Biochemist: Which surface of the target does this antibody Fv cover? The target is Integrator complex subunit 8-like protein from Dictyostelium discoideum.

Target sequence: MNKIFGVKIDSQQKKRQQSNKNLTVFNNGRYLIYIGDIHFDRKFHREALRYYLLGCGLETAFYSDPVKTSVTNSKYLTFLSRRIFDCFYFLRAPMQAIVVSQFFGNLNQTCLVSFKIIQEEYYQLDTNYFQYIWELPLLEILLTTFTKQKDLKKIYLINQIISNPIINENNHPDIRKNFIKNTKHNFWKAISSNYLLQ

Starting heavy and light chains: VH: QVQLQESGPGLVRPSQTLSLTCTVSGYSISSRYYWSWVRQPPGRGLEWIGYIYYRGSTYYNPSLKSRVTMLRDTSKNQFSLRLSSVTAADTAVYYCAREYDYWSEAFDIWGQGSLVTVSS VL: DIQMTQSPSSLSASVGDRVTITCRASQSISDYLNWYQQKPGKAPKLLIYAASDLQSGVPSRFSGSGSGTDFTFTISSLQPEDIATYYCQQSWSTPYTFGQGTKVEIK

Structure prediction before any mutation:
């Protein structure tokens, strides 16, 4: 296993921060994003993704409970989501990119970018990530596309999600809102398992 | 710039129905978010009444549920509050507010408020 | 229903003072806690969401902290324009509920 990104910052780096002037910057998720940007500019998209995910993980103690909402529900994640989206796009992981677009903080933009990817890549969308779509308009785009393409398995899977009473807008709002929170959390745990630890 | 504006009568008699309209400009109420009513009795704290969702569903505070109806008119970009069988206890400033729900749930935009007095 | 209790109910402080307001929830609400400022005759204004995140355009002298049941709102250096009533509000569970408010005055 490659542990370059999974290794926490070593004790020598902590000791050179003994003046405490750089401690917050060095352990700050934004510093890790900066390193991710260096890798991204060099076209090392897998490594960039690992640093971006490590930045998220540092802020949430690697998505442990309780998860700090400042990363999963904050502007910080919106800021990161565009960079992570680009990483998935260049890594040819279109379904993961579609899931990440839901974090943009602009549903119209989420639908616009996802529609383009869905029209171009519908045949290779990874069904393991369908469970992480919580925006009803995006589920409707997927369903319409798979219906036009007569992809019966993907139609069935999307219909199972849309039919789930947990995400039904007429259900008690706390049930739906808690489902979305858990779905966001579970997605970041899954992506971190798949891309940070391997 | 998104703006919310309440309108409606300022005086309502006991046992009648309080009716208010929120007009939204700069954003379509059918595009996203929860569109809420919150009230504040004079000199007292704030009470959330309920919402109408951008897709049209509603949810009301259980303490008021039996007396509350919310509707919307998407062609006028308005949502409304009806509170039946009012008493003096329903005298309050009534606000419409948008619930932002991307990063957390908070009321990020408020109307100016409309005082409704319930008296004989 | 989750009850939100603020302390103190009112306070007076001088310009430049550090002001602290506390808010306690009747059960854990994680960090789903917002702070609003309300000036007389005006609607509430969102200052802080998710316990500690500053709303856009809000001065950095305002801050918040806490998780679970105990939350703190701080004005690091009180300014004359900060005279207002401050409310905490939980967004963990419907019905959403507000604290009773803390009135801040200049002495």
């Amino acid at each position: 296993m490659n542990k370059i990104f999974g290794v926490k910052i070593d004790s020598q780096q902590k000791k050179r921060q003994q003046s405490n002037k750089n401690l917050t910057v060095f352990n700050n998720g934004r510093y890790l994003i900066y390193i991710g940007d260096i890798h991204f500019d060099r076209k090392f998209h897998r490594e960039a993704l690992r640093y971006y995910l490590l930045g998220c993980g540092l802020e949430t103690a690697f998505y442990s409970d309780p998860v700090k909402t400042s990363v999963t529900n904050s502007k910080y994640l919106t800021f990161l989501s565009r960079r992570i989206f680009d990483c998935f796009y260049f890594l040819r992981a279109p379904m993961q990119a579609i899931v990440v677009s839901q974090f943009f903080g602009n549903l119209n933009q989420t639908c616009l970018v996802s529609f383009k990817i869905i029209q171009e890549e519908y045949y290779q969308l990874d069904t393991n990530y369908f469970q992480y779509i919580w925006e009803l308009p995006l589920l409707e785009i997927l369903l319409t596309t798979f219906t036009k393409q007569k992809d019966l398995k993907k139609i069935y899977l999307i219909n199972q999600i849309i039919s789930n009473p947990i995400i039904n807008e007429n259900n008690h709002p706390d049930i739906r809102k808690n489902f979305i929170k858990n779905t966001k959390h579970n997605f970041w745990k899954a992506i971190s398992s798949n891309y940070l630890l391997q | 710039q998104v703006q919310l504006q309440e309108s409606g009568p300022g005086l309502v008699r006991p046992s009648q129905t309080l009716s208010l309209t929120c007009t939204v400009s700069g954003y379509s109420i059918s595009s996203r978010y929860y569109w809420s009513w919150v009230r504040q009795p004079p000199g007292r704290g704030l009470e959330w009444i309920g919402y109408i969702y951008y897709r049209g569903s509603t949810y009301y505070n259980p303490s008021l549920k039996s007396r509350v109806t919310m509707l919307r008119d998407t062609s006028k970009n308005q949502f409304s509050l009806r509170l039946s069988s009012v008493t003096a206890a329903d005298t309050a400033v009534y606000y419409c507010a948008r619930e932002y729900d991307y990063w957390s749930e908070a009321f990020d935009i408020w109307g100016q408020g409309s005082l409704v007095t319930v008296s004989s | 229903d989750i009850q939100m209790t603020q302390s103190p109910s009112s306070l007076s402080a001088s310009v430049g003072d550090r002001v602290t307001i506390t808010c306690r929830a009747s059960q854990s609400i994680s960090d789903y806690l917002n702070w609003y400022q309300q000036k007389p005759g005006k609607a509430p204004k969102l200052l802080i969401y998710a316990a500690s995140d500053l709303q856009s355009g809000v001065p950095s002298r305002f801050s918040g902290s806490g998780s679970g049941t105990d939350f703190t709102f701080t004005i690091s250096s009180l300014q004359p324009e900060d005279i207002a009533t401050y409310y905490c509000q939980q967004s963990w569970s419907t019905p959403y509920t507000f604290g009773q408010g803390t009135k801040v005055e200049i002495k």

Structural biologist: It spans helices and loops around target residues 69–78, 105–107, 135–140 and 169–184. Numbering runs sequentially along each chain, without an antibody scheme. All structures and binding effects here are computed, not measured in a laboratory.

Biochemist: What does heavy Trp103 to Gln do, in CDR-H3?

Structural biologist: That candidate is expected to be a far weaker binder. The tryptophan lies against target Asn73, Ser74, Lys75 and Thr78, hydrogen-bonding to Thr78 and the Ser74 backbone. Glutamine yields no reliable model of the complex, perhaps because it lacks a broad ring.

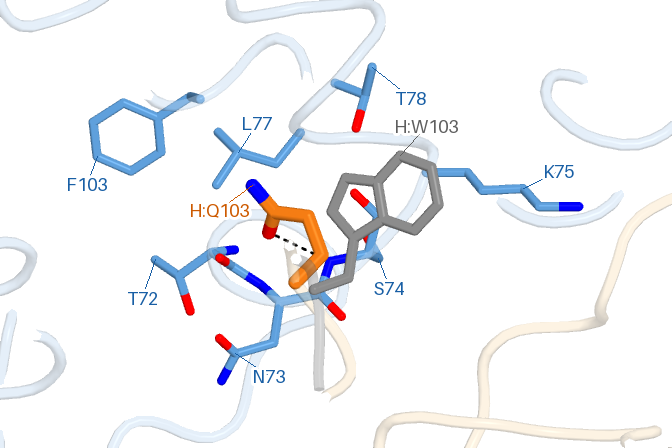
Heavy Trp103 to Gln, with the old side chain gray, the new one orange, and target residues including Ser74, Lys75 and Thr78 blue. Dashes in these pictures mark polar contacts in a single prediction; the discussion ignores those that don't recur across predictions.

Biochemist: And heavy Trp103 to Ser?

Structural biologist: Again, expect a far weaker binder, with no dependable placement on the target. Serine can hydrogen-bond but is probably too small to replace the ring's packing.

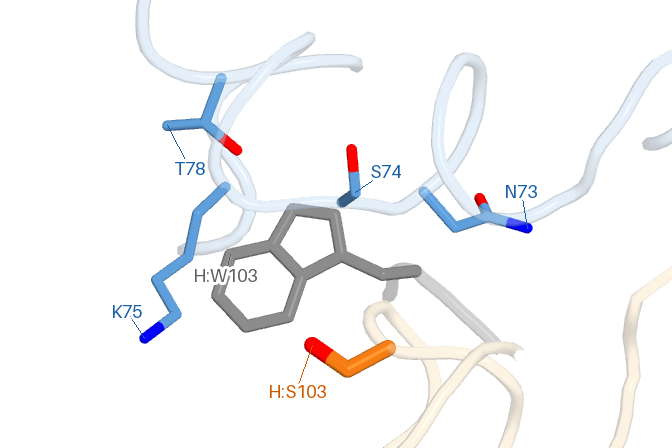
Heavy Trp103 to Ser beside target Asn73, Ser74, Lys75 and Thr78.

Biochemist: What about heavy Asp101 to Leu with heavy Glu105 to Asp, in the same loop?

Structural biologist: The pair is expected to make a much weaker binder. Asp101 has no persistent target contact, and Glu105 only grazes target Lys177 and Lys181. The new complex is too uncertain to interpret, and the old contacts don't explain the loss.

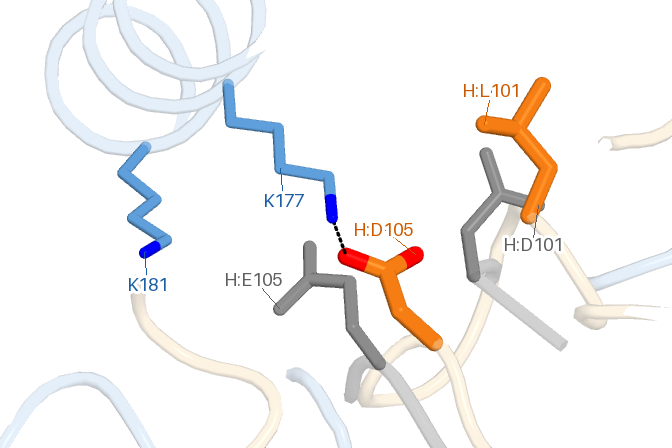
Heavy Asp101 to Leu and Glu105 to Asp, with target Lys177 and Lys181.

Biochemist: Suppose heavy Glu105 to Asp comes with light Ser30 to Tyr, in CDR-L1.

Structural biologist: This is expected to be a stronger binder, and it becomes the working design. The binder shifts, and the shorter Asp105 forms a salt bridge with target Lys177. Tyr30 rests on target Pro66 and Thr69, where serine had no stable contact. Either substitution could be responsible. The result also casts suspicion on Leu101 in the previous candidate.

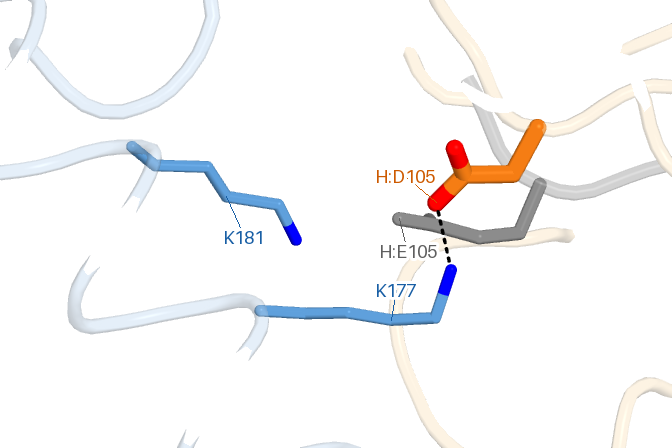
Heavy Glu105 to Asp near target Lys177 and Lys181.

Biochemist: How does heavy Tyr59 to Val fare, in CDR-H2?

Structural biologist: A weaker binder is expected. Valine still meets target His172 and Pro173 and adds Asp174, but cannot make tyrosine's hydrogen bond to His172. The binder also moves, gaining some contacts but breaking heavy Arg32's salt bridge to target Glu135 and heavy Tyr34's hydrogen bond to target Arg176. Those losses plausibly outweigh the gains.

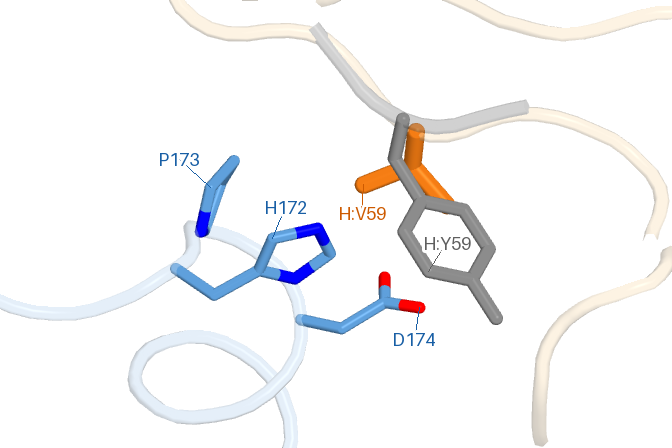
Heavy Tyr59 to Val near target His172, Pro173 and Asp174, with the old binder overlaid on the new pose.

Biochemist: What of heavy Trp103 to Tyr with light Tyr30 to Thr?

Structural biologist: This candidate is expected to be a stronger binder, so both substitutions join the working design. The contacts don't show why. Tyr103 keeps tryptophan's packing against target Ser74 but not Lys75, and Thr30 gives up target Pro66 and Thr69. Given the glutamine and serine results, an aromatic ring may be what heavy 103 needs.

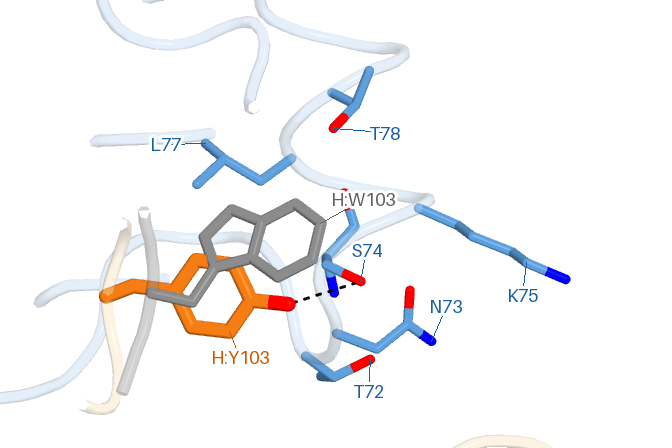
Heavy Trp103 to Tyr beside target Asn73, Ser74, Lys75 and Thr78.

Biochemist: And heavy Ser30 to Arg, heavy Ser104 to Gly and light Thr30 to Val together?

Structural biologist: Predicted binding is about the same, and none is kept. The original residues all lack steady target contacts, as does Arg30 in CDR-H1. The Gly104 backbone hydrogen-bonds to target Asn73, and Val30 leans on target Lys68 and Thr69, without evident net benefit.

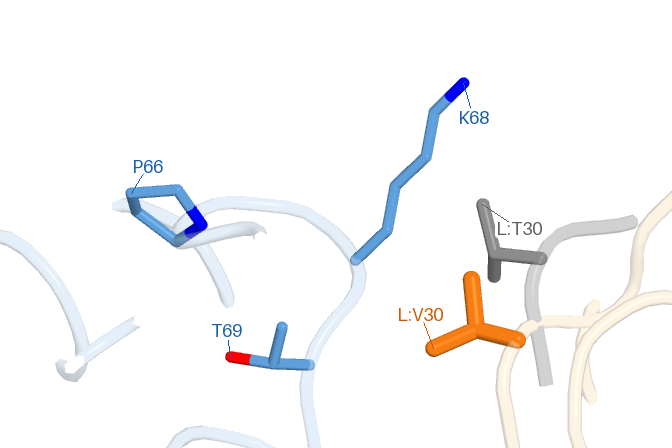
Light Thr30 to Val near target Pro66, Lys68 and Thr69.

Biochemist: What happens with light Thr30 to Ser plus light Ala50 to Asp, in CDR-L2?

Structural biologist: That is expected to be a far weaker binder. Neither old residue holds the target steadily. Ser30 now hydrogen-bonds to the backbone of target Val67, while Asp50 just brushes target Asn73. A carboxylate shedding water without a charged partner could be costly, though its effect isn't isolated.

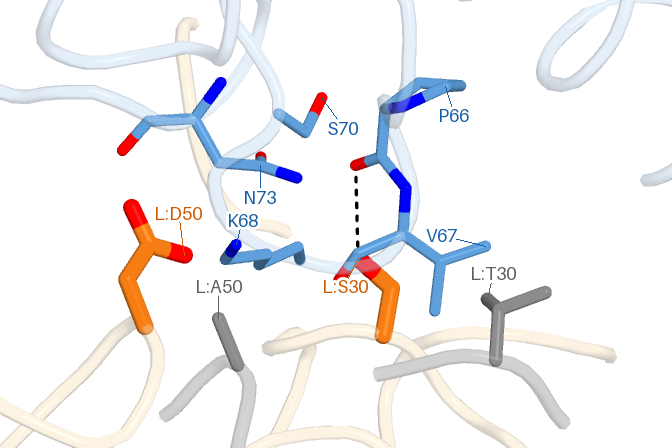
Light Ala50 to Asp and Thr30 to Ser, with target Val67, Ser70 and Asn73.

Biochemist: And light Thr30 to Ser with light Tyr96 to Trp, in CDR-L3?

Structural biologist: The expectation is a much weaker binder. Thr30 has no lasting contact and Tyr96 only skims target Lys177, yet the substituted Fv cannot be placed reliably. Tryptophan may be too bulky beside that lysine.

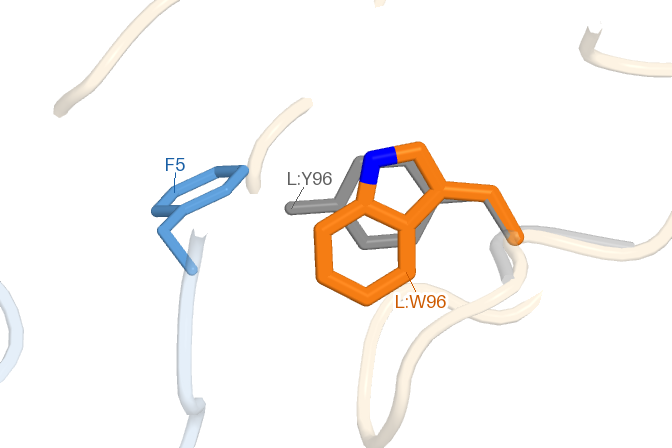
Light Tyr96 to Trp with target Phe5, the old binder superimposed on the new pose.

Biochemist: How about heavy Ser104 to Gly, light Thr30 to Ser and light Ala50 to Tyr?

Structural biologist: It is expected to be a comparable binder, so the working design stands. Gly104, like the three old residues, makes no steady contact. Ser30 hydrogen-bonds to target Thr69, and Tyr50 covers target Ser70 and Asn73, bonding to the Ser70 backbone. Since a ring fits at light 50, aspartate's earlier trouble seems more likely charge than size.

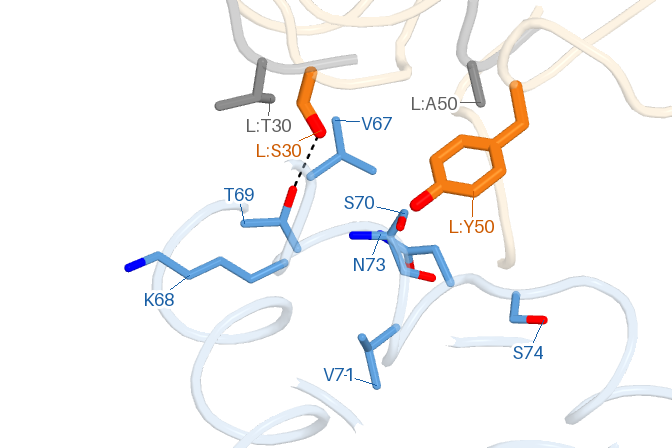
Light Ala50 to Tyr and Thr30 to Ser, with target Thr69, Ser70 and Asn73.

Biochemist: What follows from heavy Ser104 to Ala with light Asp53 to Asn, in CDR-L2?

Structural biologist: A slightly stronger binder is expected, and both carry forward. Where neither position was engaged, the Ala104 backbone hydrogen-bonds to target Asn73, and Asn53 lightly touches target Asn73 and Ser74. Light Tyr49 and Ser56 also gain hydrogen bonds to target Lys75. Removing a hydroxyl and a charge may let these surfaces settle together, but the contributions can't be separated.

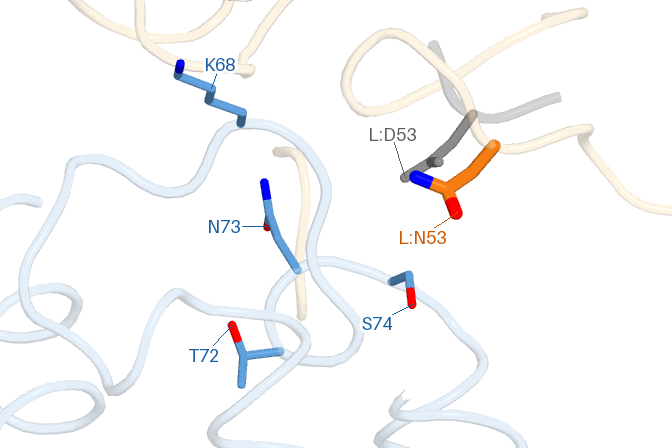
Light Asp53 to Asn near target Asn73 and Ser74.

Biochemist: What does heavy Tyr51 to Leu do, in CDR-H2?

Structural biologist: Expected binding hardly changes, and tyrosine stays. Leucine loses the ring's contact with target Pro173, while other contacts come and go. That packing appears dispensable or compensated.

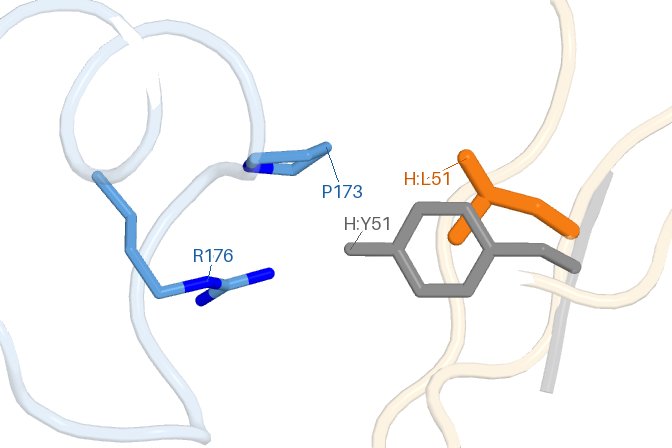
Heavy Tyr51 to Leu beside target Pro173 and Arg176.

Biochemist: And heavy Ala104 to Gly with light Thr30 to Ser?

Structural biologist: This is expected to be a similar binder, and neither is adopted. Glycine preserves the hydrogen bond to target Asn73, which uses the binder's backbone, and serine grazes target Val67 just as threonine does.

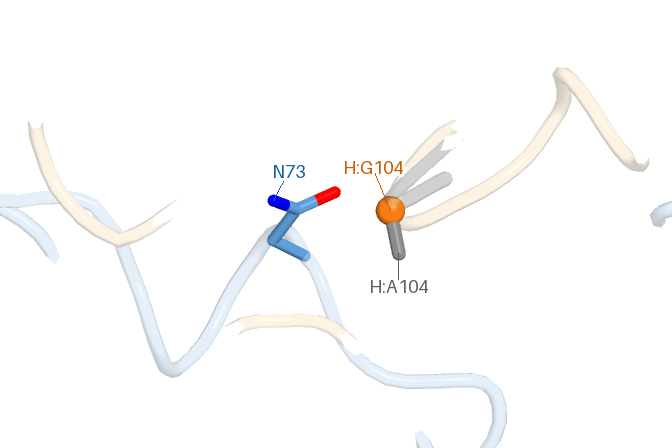
Heavy Ala104 to Gly beside target Asn73.

Biochemist: What about light Thr94 to Asn, in CDR-L3?

Structural biologist: It is expected to be a slightly weaker binder. Asparagine retains the packing against target Pro173 and the backbone and side-chain hydrogen bonds to Asp174. The cost may lie elsewhere: despite gains at target Thr69 and Asn73, heavy Tyr103 and light Tyr49 lose their packing against target Ser74.

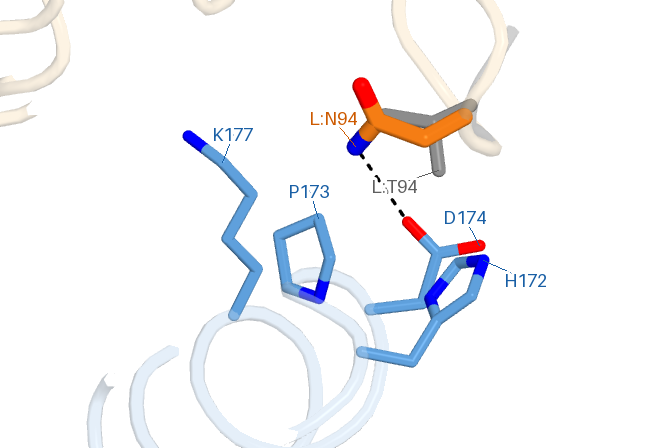
Light Thr94 to Asn near target Pro173 and Asp174.

Biochemist: Which design comes out best overall?

Structural biologist: The one carrying heavy Trp103 to Tyr, Ser104 to Ala and Glu105 to Asp, with light Ser30 to Thr and Asp53 to Asn. It is expected to be a far stronger binder than the start, and its interface is modelled with confidence.

Its sequences: VH: QVQLQESGPGLVRPSQTLSLTCTVSGYSISSRYYWSWVRQPPGRGLEWIGYIYYRGSTYYNPSLKSRVTMLRDTSKNQFSLRLSSVTAADTAVYYCAREYDYYADAFDIWGQGSLVTVSS VL: DIQMTQSPSSLSASVGDRVTITCRASQSITDYLNWYQQKPGKAPKLLIYAASNLQSGVPSRFSGSGSGTDFTFTISSLQPEDIATYYCQQSWSTPYTFGQGTKVEIK

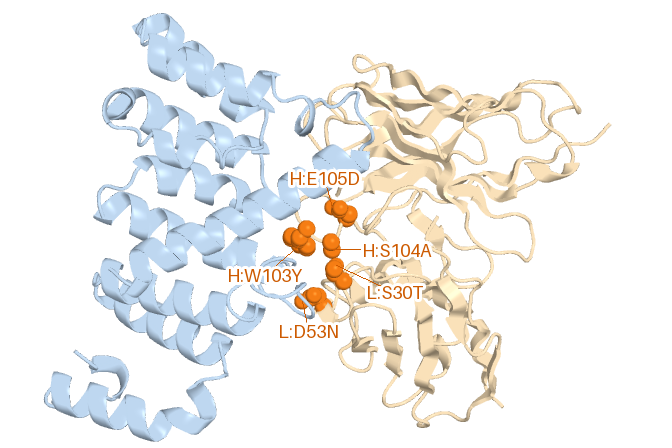
The whole final complex, target pale blue and binder pale orange, with side chains that differ from the start as orange spheres.

Biochemist: So what does this target want from a binder?

Structural biologist: The predictions favor complementary charges: heavy Glu99 and Asp105 at target Lys177, heavy Arg32 at target Glu135, and heavy Arg55 at target Glu140 and Glu169, although only position 105 is varied here. They favor an aromatic ring at heavy 103 against target Asn73 through Lys75, a small residue at heavy 104, and hydrogen bonds from heavy Tyr59 to target His172 and light Thr94 to target Asp174. Light 30 and heavy 51 look tolerant.

They disfavor glutamine or serine at heavy 103 and valine at heavy 59. Leucine at heavy 101, aspartate at light 50 and tryptophan at light 96 also look worth avoiding, though each appears only alongside another substitution.